Researcher: The target is Mini-ribonuclease 3 from an unclassified Sarcina, possibly just one domain: MKKPDTRRFDETETRSDRIDQIDLIPDGSVGAGGPVSGPESAGPELFSLYGADLDLRTVSPLSLAFLGDAVYSLIIRTSVLEKGNRQAQKLHNETTRLVRAQKQAAIGRSIYDLLTPEEKKIYRRGRNSHPMHHAKGASLEEYLQATALEALCGYLYLQGRTQRLMDLLRTGLQMTQRRDGEPLL

The starting minibinder is: MELPDFKNLTLDELADFFMELSAKGYSVKDVMKILMEAVKFNKNLTEKELKELFAILAMDFEDADEKKEFEELQKEVMKVWKEERKKQ

Predicted structure:
């Protein structure tokens, strides 16, 4: 007989295998990214000043989103610059349009069905984390979706799966541009 | 399970509660039945906020049958919401 936990005031959560308790690939499934290998590897992907091992199983969804905010912004800023070396204000304005929570939410909604079960668990944990402050001008739904996307970005980055992350973001940008009536590409 | 007093919960608190229900594996029928109760007791919940709550929860019901049922039950929740507001 299963009883749901009826007292959420207890900080010790011991009974449920909920999505908020994601074990990152406990028995050698795909996605067990780690520290960058030696110099003859296919390329280090982490910007790590101290080289400490992170156990991804212990990184909270909000910590993943914290990092993912920067990772997402870096990818976007690189892409904005690639489109044209322009005055700083124009680079900033385009970047702001693409990094705001409303855009992140649209991207996240557009790619959700493309995520693996592992990736969906991370995304949902990010959404369920519910930080105390909303992004300015965004609805609660948009803010939760944006946080979920950022958690996914941080997760894939820490796994060294940067190409997977870029493929997902490219797809999401393309899908949201089509929805907005802009030409594909 | 023990339900909170819905009367004065904010949208944020309602979203947290219903996301937790979904995470615990409650069915779409049970989640939406409880949401109908929340709508009856929380007189401050606006139509915009209720629709936002639907949008938040939509990703929890991915299976095609669950999606269809969720969409149908949204209509029933909206009906209850409208009826309760006419009493005011």

Modeller: Every structure here, and every gain, loss or lack of change, is a computational estimate rather than a measurement.

Researcher: The first trial mutates the binder to D12E+M19L. What happens?

Modeller: It is predicted to weaken binding. Both positions lie in helix 1. Glu12 keeps the target's Leu140 but loses His130. Met19 lies against target Arg127, Asn128 and Leu144, whereas Leu19 reaches only Asn128, and the shifted binder's Met59 loses Arg127. Shorter, branched leucine may lack the reach. The starting design remains the incumbent.

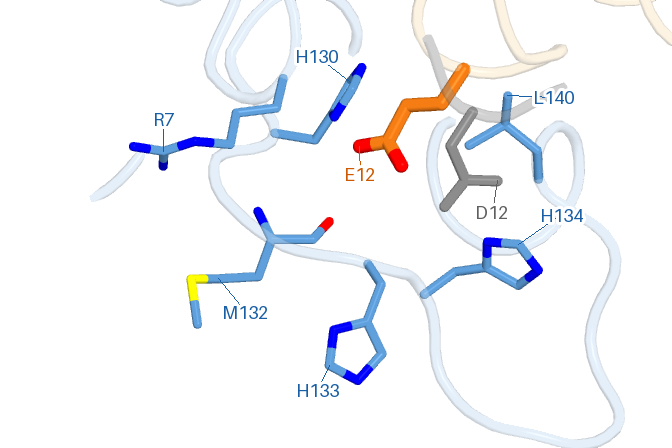
D12E, with the old side chain gray, the new one orange, and target residues including His130 and Leu140 blue. Here and below, any dashes link polar atoms that lie close in one sampled model; some don't hold up in repeat predictions, and the text doesn't count them.

Researcher: What about L11V+E52K?

Modeller: That variant is far less likely to bind, by the model, and cannot be placed reliably. In the incumbent, Leu11 touches the target's Leu140, while Glu52 in helix 3 hydrogen-bonds to the backbone of Leu140 and Glu141. Valine is shorter, and lysine cannot accept hydrogen bonds from backbone amides, so either could undermine this patch.

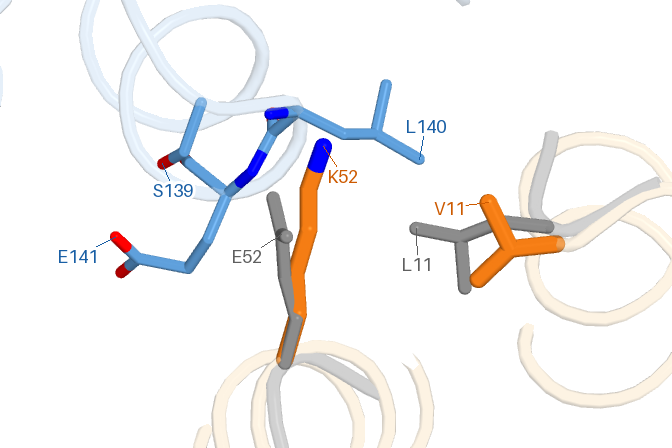
E52K and L11V, overlaid on the earlier pose beside target Ser139, Leu140 and Glu141.

Researcher: And D16S+M59F?

Modeller: The pair is predicted to destabilize the complex. Ser16 in helix 1 preserves the hydrogen bond to target His130 but not the packing. Phe59 in helix 3 meets the same target residues as methionine: Tyr112, Tyr123, Arg124 and Arg127. However, the binder moves, gaining Ser139 while loosening contacts with Asn128, Ile19 and Lys120. A rigid ring may fit less comfortably.

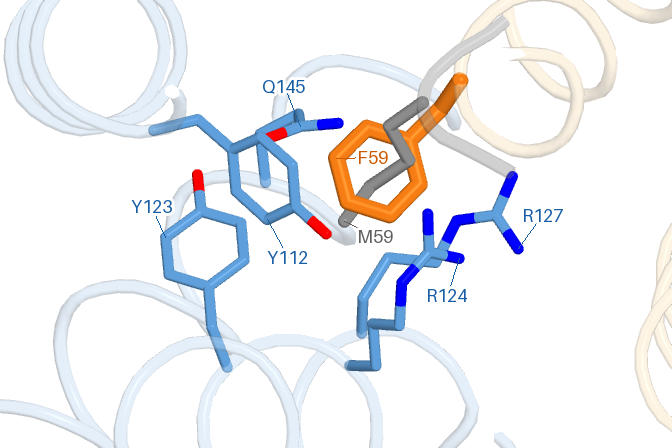
M59F among target Tyr112, Tyr123, Arg124 and Arg127.

Researcher: How does D12L+F17W fare?

Modeller: It is predicted to impair binding. Leu12 still touches the target's His130 and Leu140, and position 17 in helix 1 has no lasting target contact with either ring. As the pose shifts, binder Glu52 gains Ser139 and Ala23 loses Ile19. These small differences leave the cause unclear.

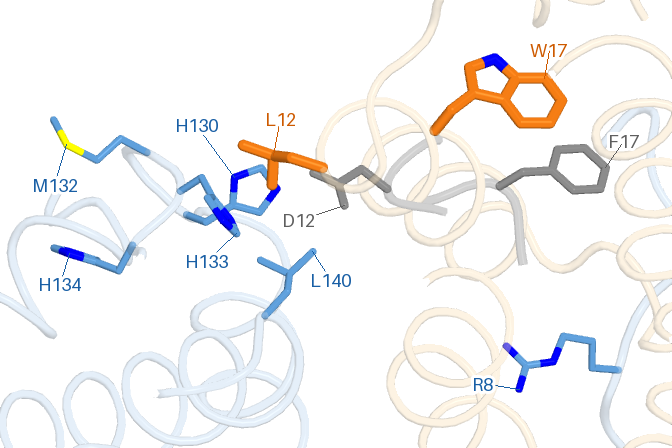
D12L and F17W, with target residues including His130, Met132 and Leu140.

Researcher: Next is L11I+E20I.

Modeller: A large weakening of binding is predicted, with no dependable structure. Binder Glu20 has no consistent target contact to lose, while Leu11 rests against the target's Leu140. Isoleucine, like valine, branches close to the backbone and may suit that spot poorly. Two new isoleucines could also unsettle helix 1.

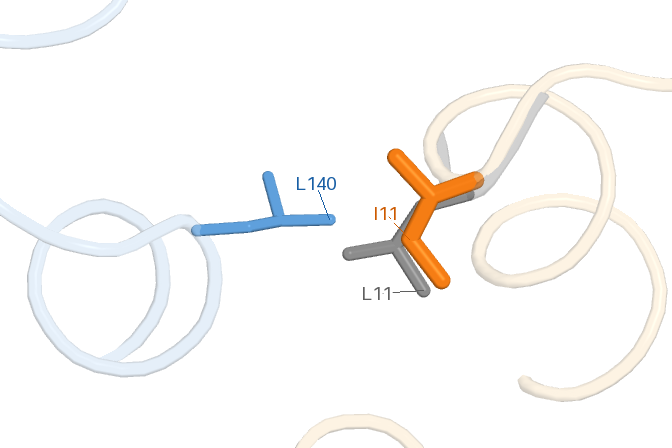
L11I, overlaid on the earlier pose beside target Leu140.

Researcher: What does D12N+E52L do?

Modeller: By the model, it is much less likely to bind, and its placement is uncertain. Asparagine keeps roughly the shape of the binder's Asp12, which touches target His130 and Leu140, but drops the charge. Leucine at 52 cannot make glutamate's hydrogen bonds to the target backbone. I suspect that loss, though neither mutation is isolated.

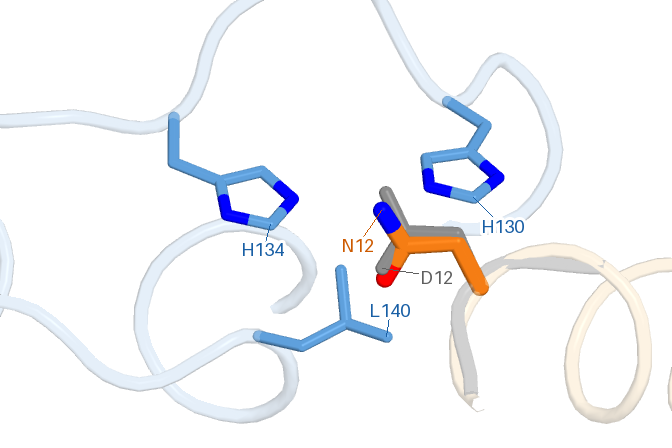
D12N, overlaid on the earlier pose near target His130, His134 and Leu140.

Researcher: And E2Y+M59L?

Modeller: Binding is predicted to weaken. Tyr2, in the binder's opening loop, keeps target Thr6 and adds Arg8, and neighboring Leu3 gains Phe9. Leu59 retains methionine's partners, Tyr112, Tyr123, Arg124 and Arg127. The contacts don't explain the decline, but they show that touching more residues need not help.

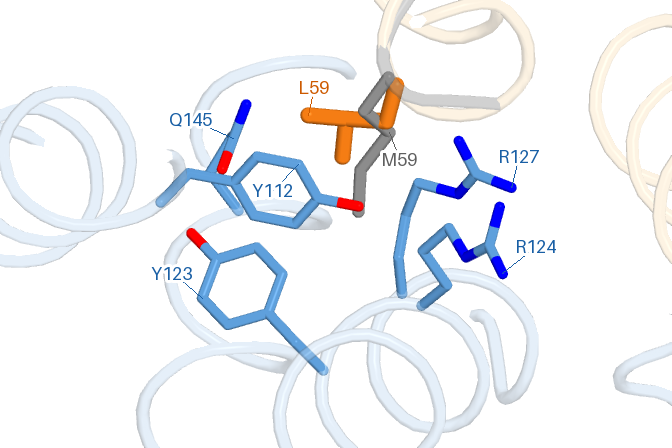
M59L, with the old binder overlaid on the new pose, among target Tyr112, Tyr123, Arg124 and Arg127.

Researcher: What comes of D12E+M59E?

Modeller: These mutations are predicted to destabilize the complex severely, leaving no trustworthy pose. Glutamate at binder position 59 might seem suited to the target's Arg124 and Arg127, but methionine also nestles against Tyr112 and Tyr123. Partly burying a charge there is probably costly, although the longer acid at 12 may contribute.

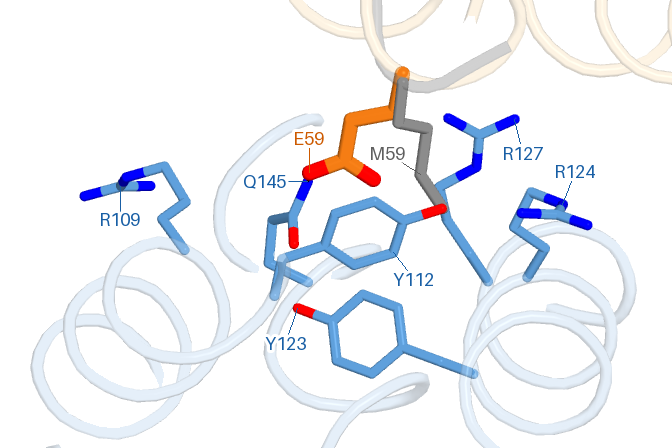
M59E, with target residues including Tyr112, Tyr123, Arg124 and Arg127.

Researcher: How about D12E+E62D?

Modeller: This is predicted to strengthen binding, so it becomes the incumbent. Glu12 keeps the target's His130 and Leu140. In the loop after helix 3, Asp62 gives up a hydrogen bond to target Tyr112 and a salt bridge to Arg124, but still touches Tyr112 and pairs with Lys120. The shorter acid also no longer sits close to the target's negative Asp113, which may relieve repulsion. In the shifted pose, binder Met59 gains a backbone hydrogen bond with Tyr112, and Glu52 settles against Glu141. Neither mutation can take sole credit.

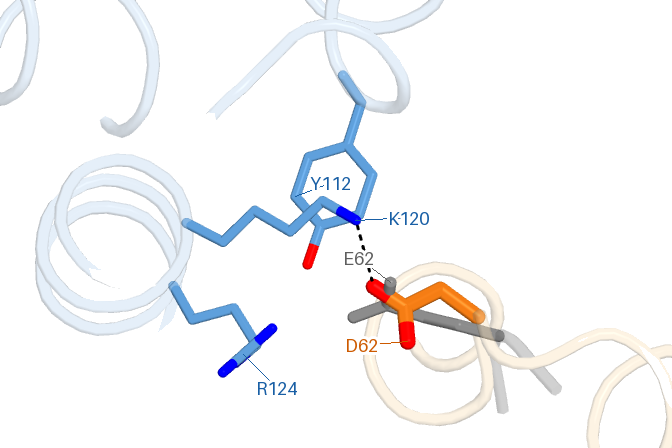
E62D beside target Tyr112, Lys120 and Arg124.

Researcher: From that incumbent, what does E20S+D60S give?

Modeller: It is predicted to impair binding greatly, and no convincing arrangement emerges. Binder Asp60, in helix 3, forms a salt bridge with target Arg127 that neutral serine cannot replace. That is the likelier cause, since Glu20 makes no steady contact, though serine could also make helix 1 less stable.

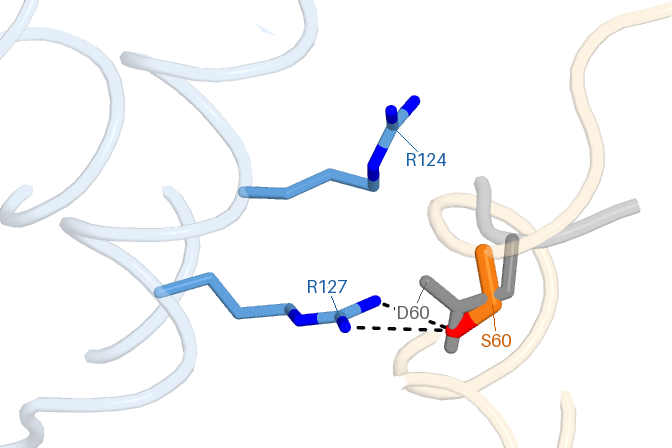
D60S near target Arg124 and Arg127.

Researcher: Then A23G+L57F?

Modeller: The model makes it far less likely to bind. Binder Ala23 only grazes the target's Asn128, and glycine loses even that. Position 57 just brushes Arg127 before and after. The pose moves and Asp62 leaves Tyr112. Such modest losses hardly explain the drop; flexible glycine in helix 1 or a bulky ring in helix 3 may disturb the binder's shape.

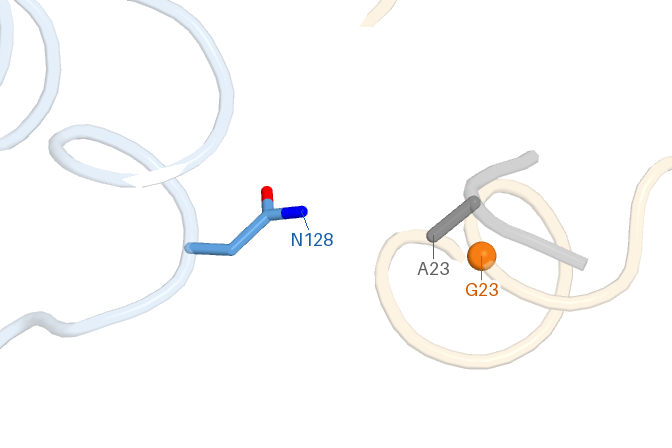
A23G next to target Asn128.

Researcher: What about M59F+W81F?

Modeller: Binding is predicted to weaken sharply. Phe59 adds the target's Gln145 to its neighbors but loses the backbone hydrogen bond with Tyr112. The binder shifts, Asp62 loses both Tyr112 and Lys120, and Glu52 trades packing against Glu141 for Ser139. Again the ring may displace its surroundings. Position 81 in helix 4 stays off the interface, but shrinking it could affect the fold.

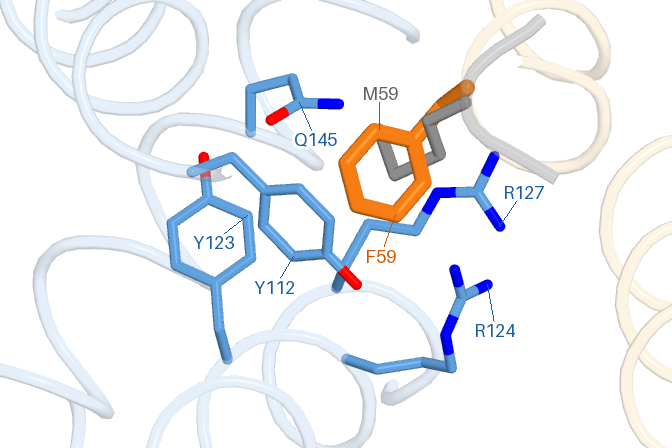
M59F, with the old binder overlaid on the new pose, among target Tyr112, Tyr123, Arg124, Arg127 and Gln145.

Researcher: And D60Q+K67H?

Modeller: Strong destabilization of the complex is predicted, without a reliable pose. The incumbent's Asp60 pairs with target Arg127, and its Lys67, in helix 4, pairs with target Asp113. Glutamine is neutral and histidine mostly so, which probably sacrifices both salt bridges.

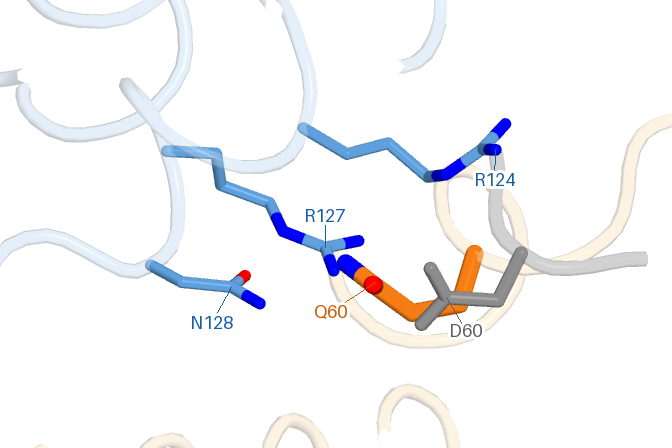
D60Q, overlaid on the earlier pose near target Arg124, Arg127 and Asn128.

Researcher: How does E2Q+I56L compare?

Modeller: It is less likely to bind, by the model. Position 2 now has no persistent target contact with either residue. Leu56 in helix 3 keeps the backbone hydrogen bond with target Arg127 and touches Glu141 and Leu144, but exchanges packing against Leu140 for Arg127. Binder Met59 gains Gln145, while Met19 loses Leu144, Glu52 its bond to Ser139, and Asp62 Tyr112. Isoleucine's branching seems to suit this hydrophobic patch better.

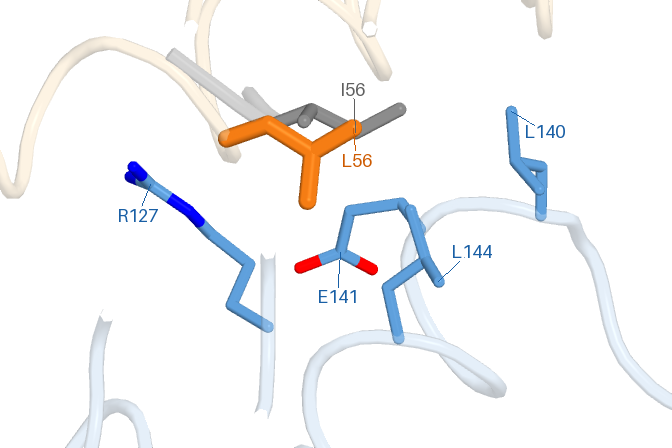
I56L among target Arg127, Leu140, Glu141 and Leu144.

Researcher: What happens with E12D+D16R?

Modeller: The pair is predicted to improve binding and becomes the incumbent. The restored Asp12 touches the target's Leu140 and Met132 instead of Leu140 and His130. Arg16 gives up the hydrogen bond to His130 and also lies against Met132, which its long hydrocarbon stem may suit. The pose shifts, bringing in the loop after helix 1: binder Gly25 makes a backbone-to-backbone hydrogen bond with target Arg15, Tyr26 meets Glu11, and Ser27 meets Glu13. That broader interface may explain the gain.

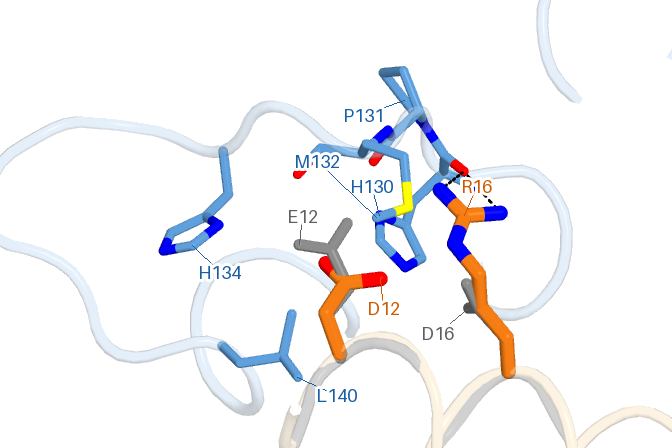
E12D and D16R, with the old binder overlaid on the new pose, near target His130, Met132 and Leu140.

Researcher: And E52K+I56P?

Modeller: It is predicted to impair binding drastically, with no credible placement. Lysine would forfeit binder Glu52's hydrogen bonds to target Ser139 and the backbone of Leu140 and Glu141. Proline would remove Ile56's hydrophobic bulk against Leu140 and Leu144 and could kink helix 3. The incumbent stands.

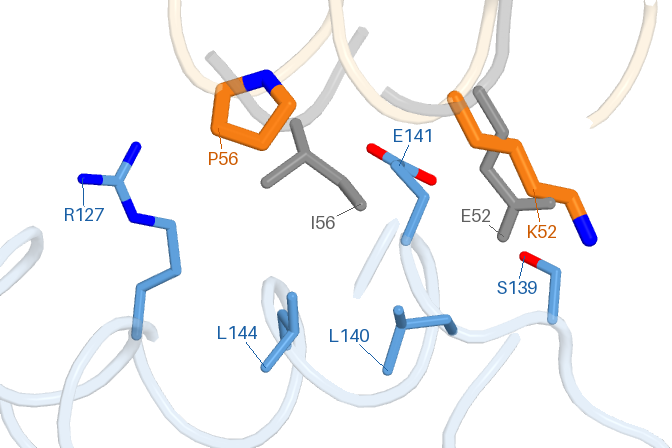
I56P and E52K, overlaid on the earlier pose near target Arg127, Ser139, Leu140, Glu141 and Leu144.

Researcher: Which design is best overall?

Modeller: The one carrying D16R+E62D, with position 12 back at aspartate. Its modelled interface is confident, and it is far more likely to bind than the start, by the model. Its sequence is: MELPDFKNLTLDELARFFMELSAKGYSVKDVMKILMEAVKFNKNLTEKELKELFAILAMDFDDADEKKEFEELQKEVMKVWKEERKKQ

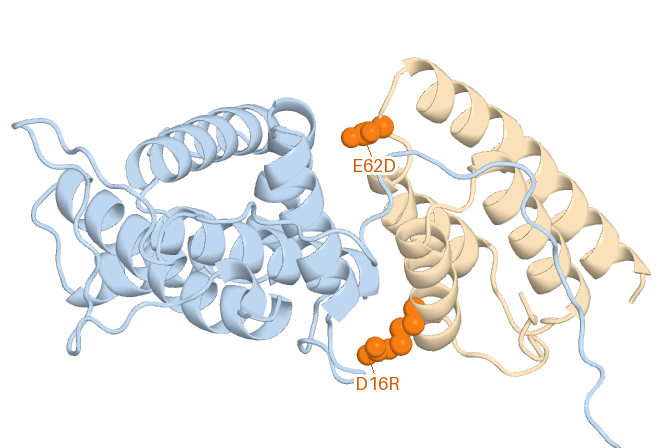
The final complex, with the target pale blue, the binder pale orange, and side chains that differ from the start as orange spheres.

Researcher: So what does this target want from a binder?

Modeller: The predictions favor a hydrophobic center with well-placed acids, though paired mutations make each assignment an inference. Binder Leu11, Met19 and Ile56 cover the target's Leu140 and Leu144, and flexible Met59 fits among Tyr112, Tyr123, Arg124 and Arg127. Glu52 supplies hydrogen-bond acceptors around Ser139 to Glu141, Asp60 pairs with Arg124 and Arg127, and the short Asp62 reaches Lys120 without crowding Asp113.

At the edges, they favor Asp12 with long Arg16 against the target's Met132. In the final model, the target's N-terminal stretch, Arg7 to Asp20, also meets the binder's first residues, positions 22 to 27 and helix 2, while Arg15 pairs with binder Glu66.

They disfavor variants that remove the acid at 52 or 60, put a ring or charge at 59, or introduce helix-breaking residues at 23 or 56. Even conservative hydrophobic swaps at 11, 19, 56 and 59 accompany weaker predicted binding, so shape appears to matter as much as chemical class.